A phenylalanine in a surface loop, surrounded by lysines and arginines, marks the binding site on the target, an IBR domain-containing protein from Paspalum vaginatum. The binder is a helical miniprotein of 90 residues.

Target sequence: MPSSPEMSVFRLRLNQELLDCASCARIIQPDKYNYKAHACPLCSRGQFYCGICMSDHSCLQVPLVHVSYSLLNDIIAHMKFKCNCKKYFPYCEFQDHWRKCQSAKYFTNRGPACVWKCTLETSFLECSKCKGLIQPPVFLLQFRDRLICSACYRPDVGTYRHCTEVEDLLQGIMVKCVACKQYLPFSTLGPHQLCDCPESKLQNIAVGLSARIKFYAQAPPKQPLQLFVPHRPVTRSRKRVLLTDGSTIDK

Starting design: SPEEAEQLLKEKLAKLTPEQKEEAKKIIANYDPDTDDEEAIDKFDDEVFEVMGIDKKSEEGKKILGVINNYVYWAEMYSGDNSELLALIN

Here is the predicted structure of the unmutated complex.
């Protein structure tokens, strides 16, 4: 029996609405030209827009004609989402499955917010030069769609762009530390594993005594999108989301 | 409805003998809610439904499976264990 190669994946959680267009609330579809994820580099707030709503976005001081979001959308397309039927599906297949799944009929919100569980192969968030974990600030080698960490960033010898769209994605996700099993903000994973993880440092001593330590900071997401926001009018999607009028989407 | 299905699960668990309740607690307490191992998932489902004496492919079984799956989903999300599902068993 051939041995399977060990597959290195991040185990992630993200708010269900992270991958909805922040303007029209329609599902981002990374494989569809008009519905791919876009981000505004000027007012970046960990939000994504579909291509249609991005064309109406008023923050533009300079045309975005030279910005490629192909790497962002490639990352999204390779995330695999867990249904409560216990199976994983690539993002685009997950949306179709969720609508039809027998187990999803009995899904109820038992916590303060609805989140997705997903995995992503670790190679998607590695520096192309050093293979180290990408942490903000994140750079893109211009014209190559390759992620570069701050330690490998050499503006004097290469052409780079600040990759705020990947930083926006990272801002919206929590990741499971494989050692202590706790979920934490993605940007803190590196420092956590080096300095702050009891399981990484004192694995044989602390494991059984602290197995139940949890990140209570992930108790209610402070702002489930539909419950507290938006304070701005949602022009193209207000038919589905009326949060600025004091009404909410129940869920 | 999800609420009716949850009540059905509670009723079935309440009817278990003390010996069956203890076996169900053992199965649920030892189950890793974060597992991706399909064999472990299938074993858990089969063992729990065998203790309850329910065919998981029946309409009743499908409802109960959906509720159990929802409890397990939220167990990974918040507590890291199946304490809320365990609490349904007196």
């Amino acid at each position: 029996m051939p041995s399977s190669p060990e597959m290195s994946v991040f185990r992630l959680r993200l708010n269900q609405e992270l991958l909805d267009c922040a303007s029209c609330a329609r599902i981002i579809q990374p494989d569809k030209y008009n519905y791919k994820a876009h981000a505004c580099p000027l007012c970046s707030r960990g939000q994504f827009y579909c291509g249609i709503c991005m064309s109406d976005h008023s923050c533009l001081q300079v045309p975005l004609v030279h910005v490629s979001y192909s790497l962002l959308n490639d990352i999204i397309a390779h995330m695999k989402f867990k249904c409560n039927c216990k199976k994983y599906f690539p993002y685009c297949e997950f949306q179709d499955h969720w609508r039809k799944c027998q187990s999803a009929k009995y899904f109820t919100n038992r916590g303060p917010a609805c989140v997705w569980k997903c995995t992503l192969e670790t190679s998607f968030l590695e520096c192309s030069k050093c293979k180290g974990l990408i942490q903000p600030p994140v750079f893109l080698l211009q014209f190559r769609d390759r992620l570069i960490c701050s330690a490998c960033y050499r503006p004097d010898v290469g052409t780079y762009r600040h990759c705020t769209e990947v930083e926006d994605l990272l801002q919206g996700i929590m990741v499971k530390c494989v050692a202590c099993k706790q979920y934490l903000p993605f940007s803190t994973l590196g420092p956590h594993q080096l300095c702050d993880c009891p399981e990484s440092k004192l694995q044989n001593i602390a494991v059984g005594l602290s197995a139940r330590i949890k990140f209570y900071a992930q108790a209610p997401p402070k702002q489930p999108l539909q419950l507290f926001v938006p304070h701005r009018p949602v022009t193209r999607s207000r038919k589905r989301v009326l949060l600025t009028d004091g009404s909410t989407i129940d869920k | 409805s999800p609420e009716e299905a949850e009540q059905l699960l509670k009723e079935k668990l309440a009817k278990l003998t003390p010996e069956q309740k203890e076996e169900a607690k053992k199965i649920i307490a030892n189950y890793d809610p974060d597992t991706d191992d399909e064999e472990a998932i299938d074993k858990f489902d089969d063992e729990v439904f065998e203790v309850m004496g329910i065919d998981k492919k029946s309409e009743e079984g499908k409802k109960i499976l959906g509720v159990i799956n929802n409890y397990v989903y939220w167990a990974e999300m918040y507590s890291g264990d199946n304490s809320e599902l365990l609490a349904l068993i007196n």

All structures and effects on binding here are computed, not measured. The phenylalanine is target F107, and the binder's fourth helix lies against it. Each design adds mutations to the best binder so far, called the reference, which at first is the starting design.

## Design 1: positions 5 and 31

The mutations are A to M at position 5 and Y to R at position 31. In the first helix, A5 rests against target Y106, while Y31, in a loop, grazes target K86. The pair is predicted to weaken binding greatly. The model cannot place this binder reliably, so the cause is uncertain. Methionine may crowd Y106, or arginine may be repelled by K86.

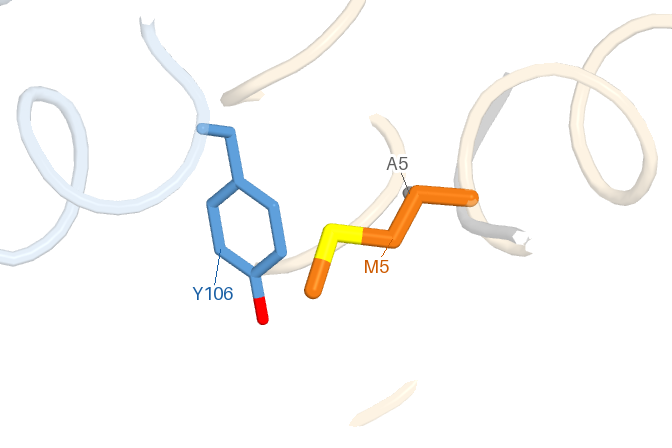
A to M at position 5 beside target Y106, overlaid on the reference pose, with the old side chain gray, the new one orange and target residues blue. In every panel, a dashed line is a polar contact in that particular model; some don't hold up in repeat predictions, and the text doesn't count them.

## Design 2: position 62

The mutation is K to R at position 62, in the fourth helix, where lysine brushes target Q102 and Y106. This variant is likely to bind about as well as the reference, which stands. Arginine only skims Y106, and exchanging one long cation for another probably matters little at the rim.

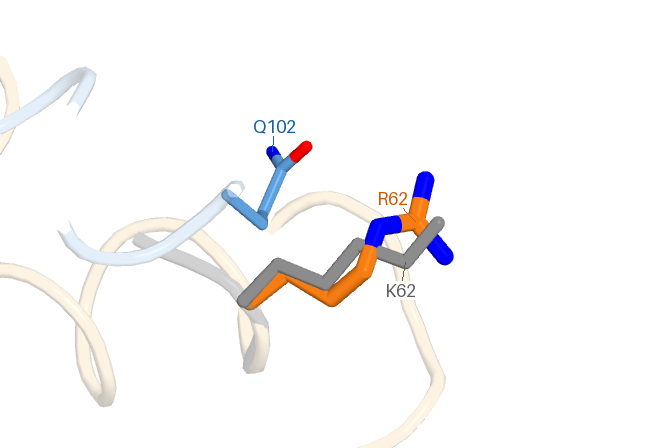
K to R at position 62, with target Q102.

## Design 3: positions 36 and 69

This design combines D to Q at position 36 with N to H at position 69. Loop residue D36 forms salt bridges with target R11 and K82 and leans on Y88. N69 hydrogen-bonds to target K86, S103 and the N84 backbone. Predicted binding stays put, as does the reference. Q36 keeps only the Y88 contact, while H69 retains the S103 bond and lies against target N84, C85 and K86. The added packing may offset the lost bridges.

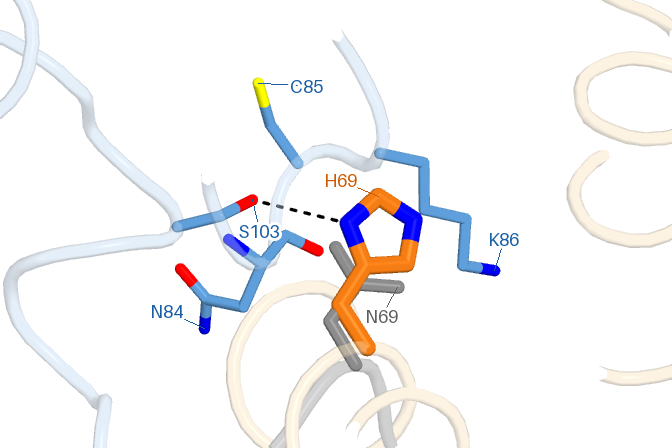
N to H at position 69, with target N84, C85, K86 and S103.

## Design 4: position 63

The mutation is K to I at position 63, where lysine lies against target Y106. Per the model, recognition probably remains intact, and the reference is kept. Isoleucine meets the same ring, suggesting that this contact needs hydrocarbon surface more than charge.

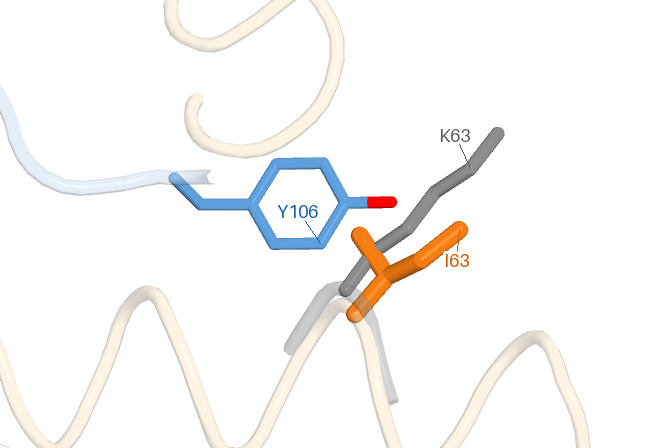
K to I at position 63, with target Y106.

## Design 5: position 76

The mutation is E to D at position 76, late in the fourth helix. E76 forms a salt bridge with target K117 and a hydrogen bond with Y183. The computed call is a large gain, and this design becomes the reference. Aspartate gives up Y183 but bridges three target lysines: K82, K117 and K176. Being one methylene shorter, it seems to hold its carboxylate where their charges converge. Binder D34 also gains a bridge to K117.

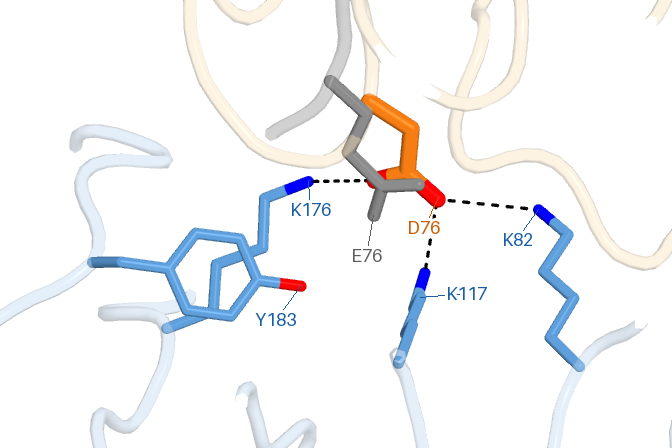
E to D at position 76, with target K82, K117, K176 and Y183.

## Design 6: positions 41 and 52

The third helix receives I to D at position 41 and M to I at position 52. I41 lies against target K86, and M52 has no stable partner on the target. Modelled affinity decreases, so both are dropped. D41 touches K86 without forming a salt bridge, and I52 makes no lasting contact. The contacts do not clearly explain the loss.

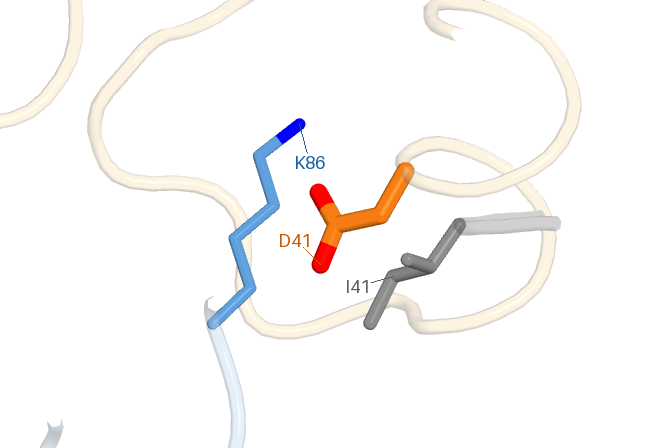
I to D at position 41, with target K86.

## Design 7: positions 73 and 84

The mutations are Y to H at position 73 and E to I at position 84. Y73 packs against target K82, C83, N84 and F107 and hydrogen-bonds to the backbone of V115 and K117. Binder E84, in the fifth helix, grazes target R110. The pair is expected to weaken binding sharply and is discarded. H73 contacts only target N84, and I84 has no steady partner. Histidine is probably too short to replace tyrosine, though the lost acid may contribute.

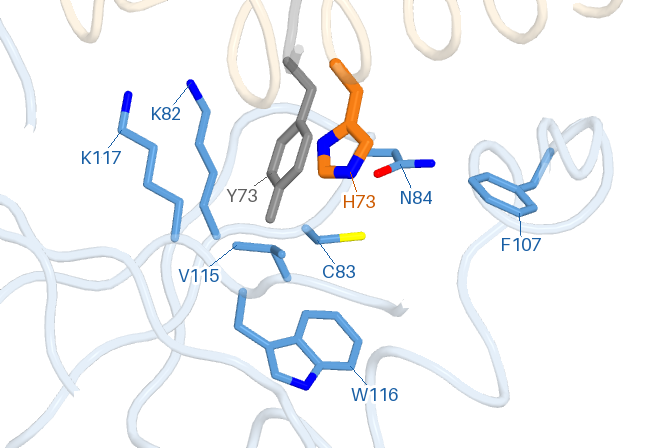
Y to H at position 73, with target K82, C83, N84, F107, V115, W116 and K117.

## Design 8: positions 41 and 62

This design pairs I to F at position 41 with K to I at position 62. I41 contacts target K86, and K62 brushes target Q102 and Y106. The variant is predicted to bind more avidly and becomes the reference. F41 lies against K86, and I62 now packs against Q102. An aromatic face suits a lysine side chain, and removing a cation may help near a basic target, but the two effects cannot be separated.

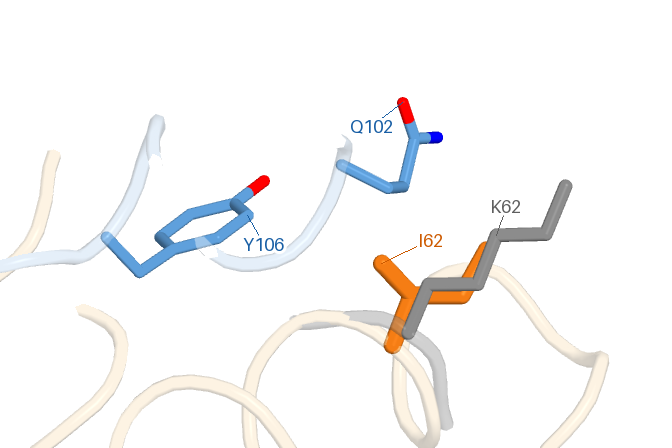
K to I at position 62, with target Q102 and Y106.

## Design 9: positions 2 and 73

The mutations are P to F at position 2 and Y to H at position 73. P2 touches target Y106, and Y73 spans target K82, C83, N84 and F107 while bonding to the V115 and K117 backbone. Computed binding goes far down, and the reference stands. F2 meets target T108 instead, H73 keeps only F107, and binder N70 and W74 lose their packing on F107. Two large losses sharing H73 implicate it, although neither isolates it.

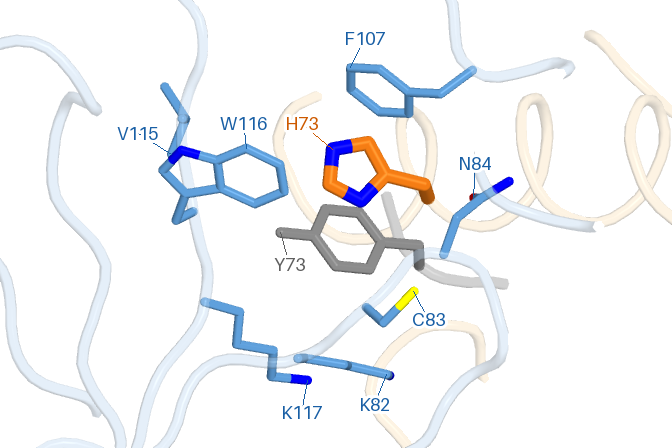
Y to H at position 73, with target K82, C83, N84, F107, V115, W116 and K117.

## Design 10: positions 31 and 69

The mutations are Y to L at position 31 and N to A at position 69. Y31 grazes target K86, and N69 hydrogen-bonds to target S103 and the N84 backbone. Per the model, the pair probably impairs recognition severely, and it is set aside. L31 loses its contact, and A69 touches N84 but makes neither bond. Since histidine was tolerated, position 69 may need a polar group. However, both designs replacing Y31 fare badly, so that tyrosine may matter too.

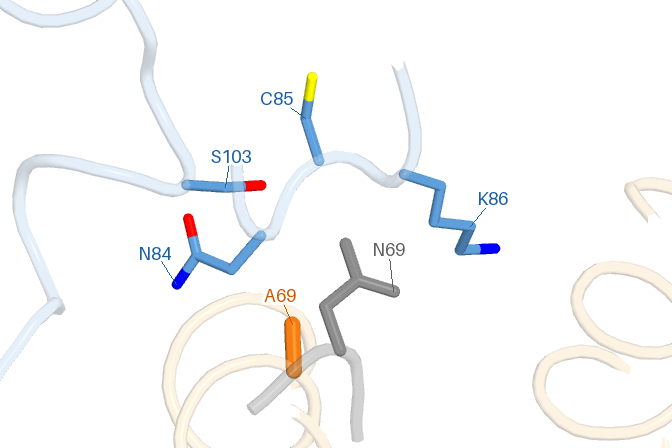
N to A at position 69, with target N84, C85, K86 and S103.

## Design 11: position 76

The mutation is D to A at position 76, where aspartate bridges target K82, K117 and K176. The predicted result is a large loss, leaving the reference in place. Alanine makes only glancing contact with K117 and Y183, and binder D34 loses its bridge to target R11. This single mutation argues that the lysine cluster needs a countercharge here.

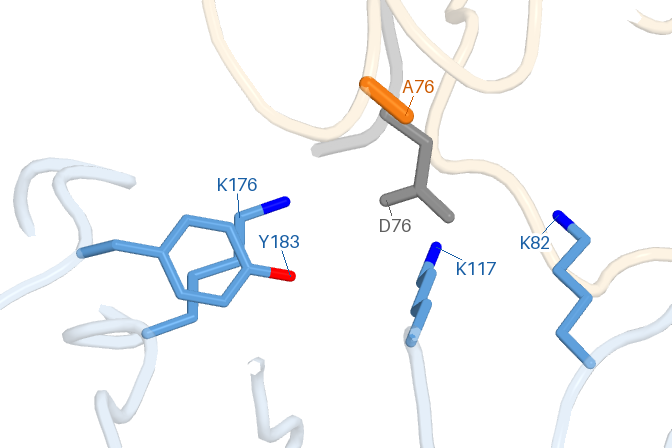
D to A at position 76, with target K82, K117, K176 and Y183.

## Design 12: positions 41 and 78

This design combines F to Q at position 41 with Y to E at position 78. F41 lies against target K86, and Y78, in the loop after the fourth helix, against target R13. Modelled affinity increases, making this the new reference. Q41 keeps the K86 contact, and E78 forms a salt bridge with target R110, although D76 loses its bridge to K82. The new charge pair is a plausible cause, but glutamine may share the credit.

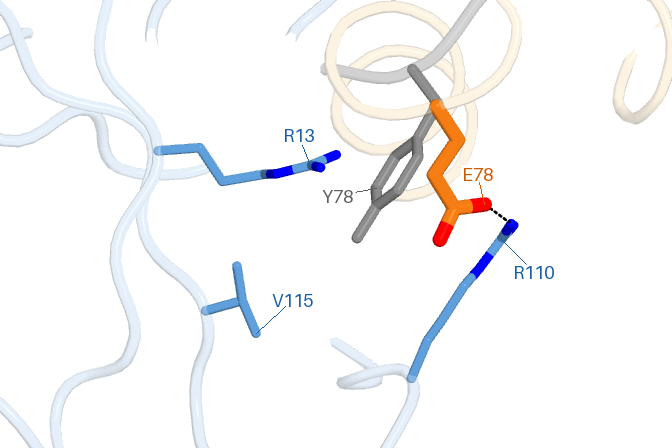
Y to E at position 78, with target R13, R110 and V115.

## Design 13: positions 5 and 63

The mutations are A to L at position 5 and K to R at position 63. Both original residues touch target Y106. The pair is expected to leave binding unchanged and is not carried forward. Both replacements still meet Y106, which appears to accept varied neighbours. Leucine's fit also suggests that bulk at position 5 does not alone explain the first design.

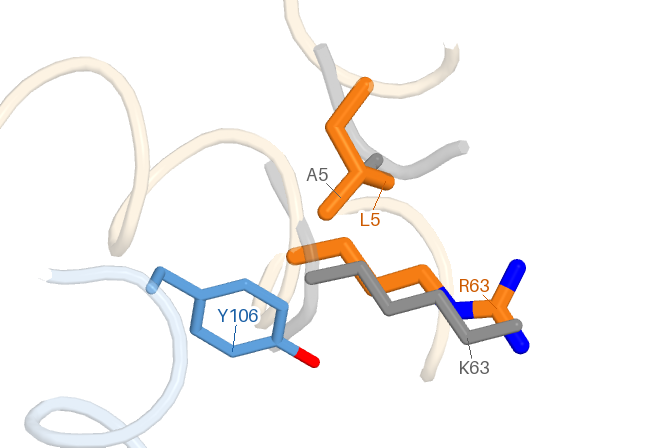
A to L at position 5 and K to R at position 63, with target Y106.

## Design 14: positions 41 and 45

The mutations are Q to K at position 41 and D to S at position 45. Q41 packs against target K86, and D45 forms a salt bridge with it. The variant is predicted to bind less avidly than the reference, which is retained. K41 adds backbone hydrogen bonds with K86, but S45 hardly reaches it. Losing an acid and adding a cation beside this lysine probably outweighs the new bonds.

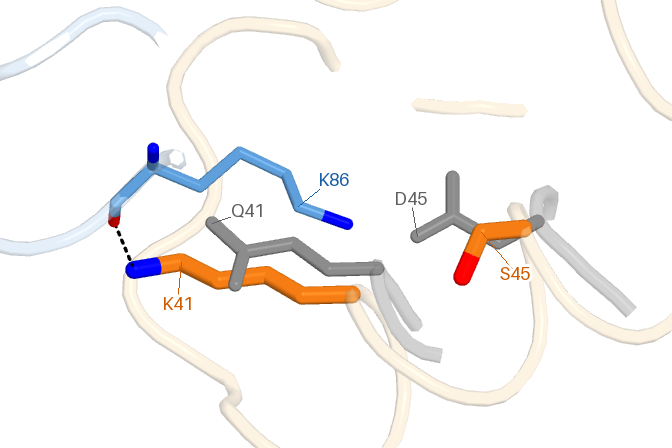
Q to K at position 41 and D to S at position 45, with target K86.

## Design 15: positions 38 and 77

The mutations are E to M at position 38 and M to H at position 77. E38 has no stable target contact, whereas M77 packs against target R13, V115, W116 and K117. Computed binding drops steeply, and neither is kept. M38 finds no partner, and H77 contacts only R13. The bridges from D76 to target K176 and from E78 to target R110 also vanish. A rigid, polar ring probably fits this patch less well than flexible methionine, though losing the charge at position 38 may also count.

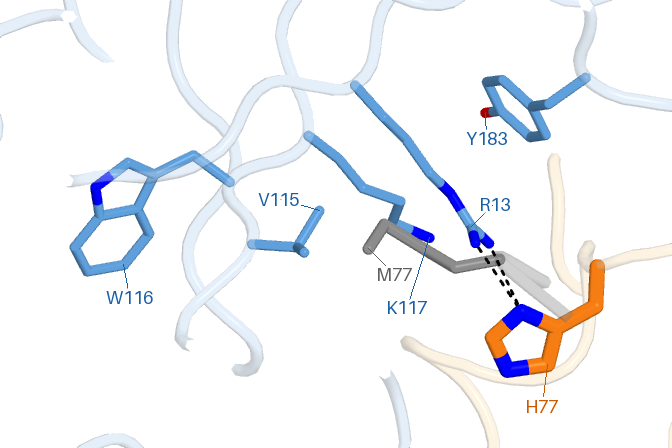
M to H at position 77, with target R13, V115, W116, K117 and Y183.

## Design 16: positions 76 and 78

The mutations are D to E at position 76 and E to V at position 78. D76 bridges target K117 and K176, and E78 bridges target R110. Per the model, the pair probably impairs recognition, so the reference stands. E76 pairs with target R13 and K176 but leaves K117, V78 touches R110 without a charge, and binder M77 loses W116 and K117. This agrees with the earlier preference for aspartate, though either mutation could contribute.

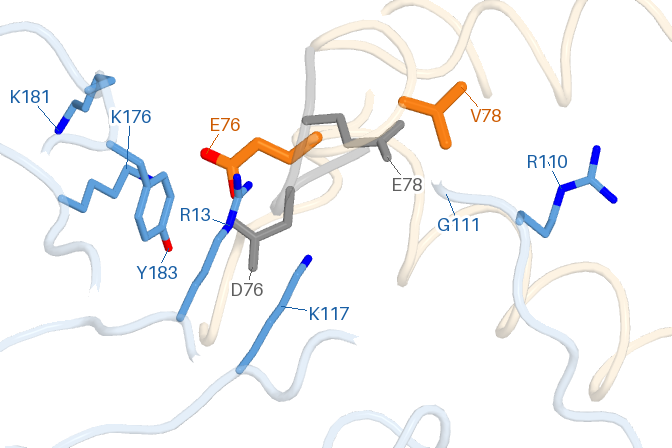
D to E at position 76 and E to V at position 78, with target R13, R110, G111, K117, K176, K181 and Y183.

## What the target wants

The best binder is design 12, with a confidently modelled interface and predicted binding far better than the start. It carries I to Q at position 41, K to I at position 62, E to D at position 76 and Y to E at position 78.

Final design: SPEEAEQLLKEKLAKLTPEQKEEAKKIIANYDPDTDDEEAQDKFDDEVFEVMGIDKKSEEGIKILGVINNYVYWADMESGDNSELLALIN

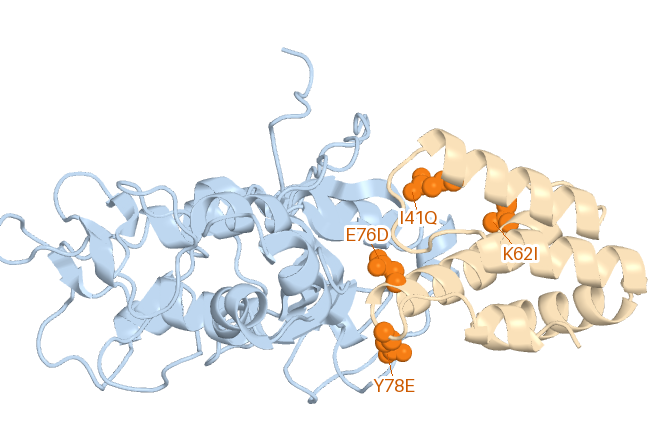
The final complex, with the target pale blue, the binder pale orange and side chains that differ from the start as orange spheres.

The predictions favor well-placed acids against this basic site. The clearest case is position 76, facing target K117 and K176, where aspartate outperforms glutamate and alanine. Binder D34 and D36 pair with target R11, D45 with K86, and E78 and E84 with R110.

They also favor large side chains at the centre of the fourth helix: tyrosine at position 73 against target F107 and methionine at position 77 against V115 and W116. Binder N70 and W74 also cover F107, but are never varied. Position 69 appears to need a hydrogen-bonding group for target S103, and position 41 does best in designs where it is uncharged. Positions 5 and 63, beside target Y106, allow some variety.

The changes to avoid, on these predictions, are removing the acid at position 76, placing histidine at 73 or 77, replacing Y31, and making the surface opposite target K86 more positive. Only the first is tested alone, so the others are less certain.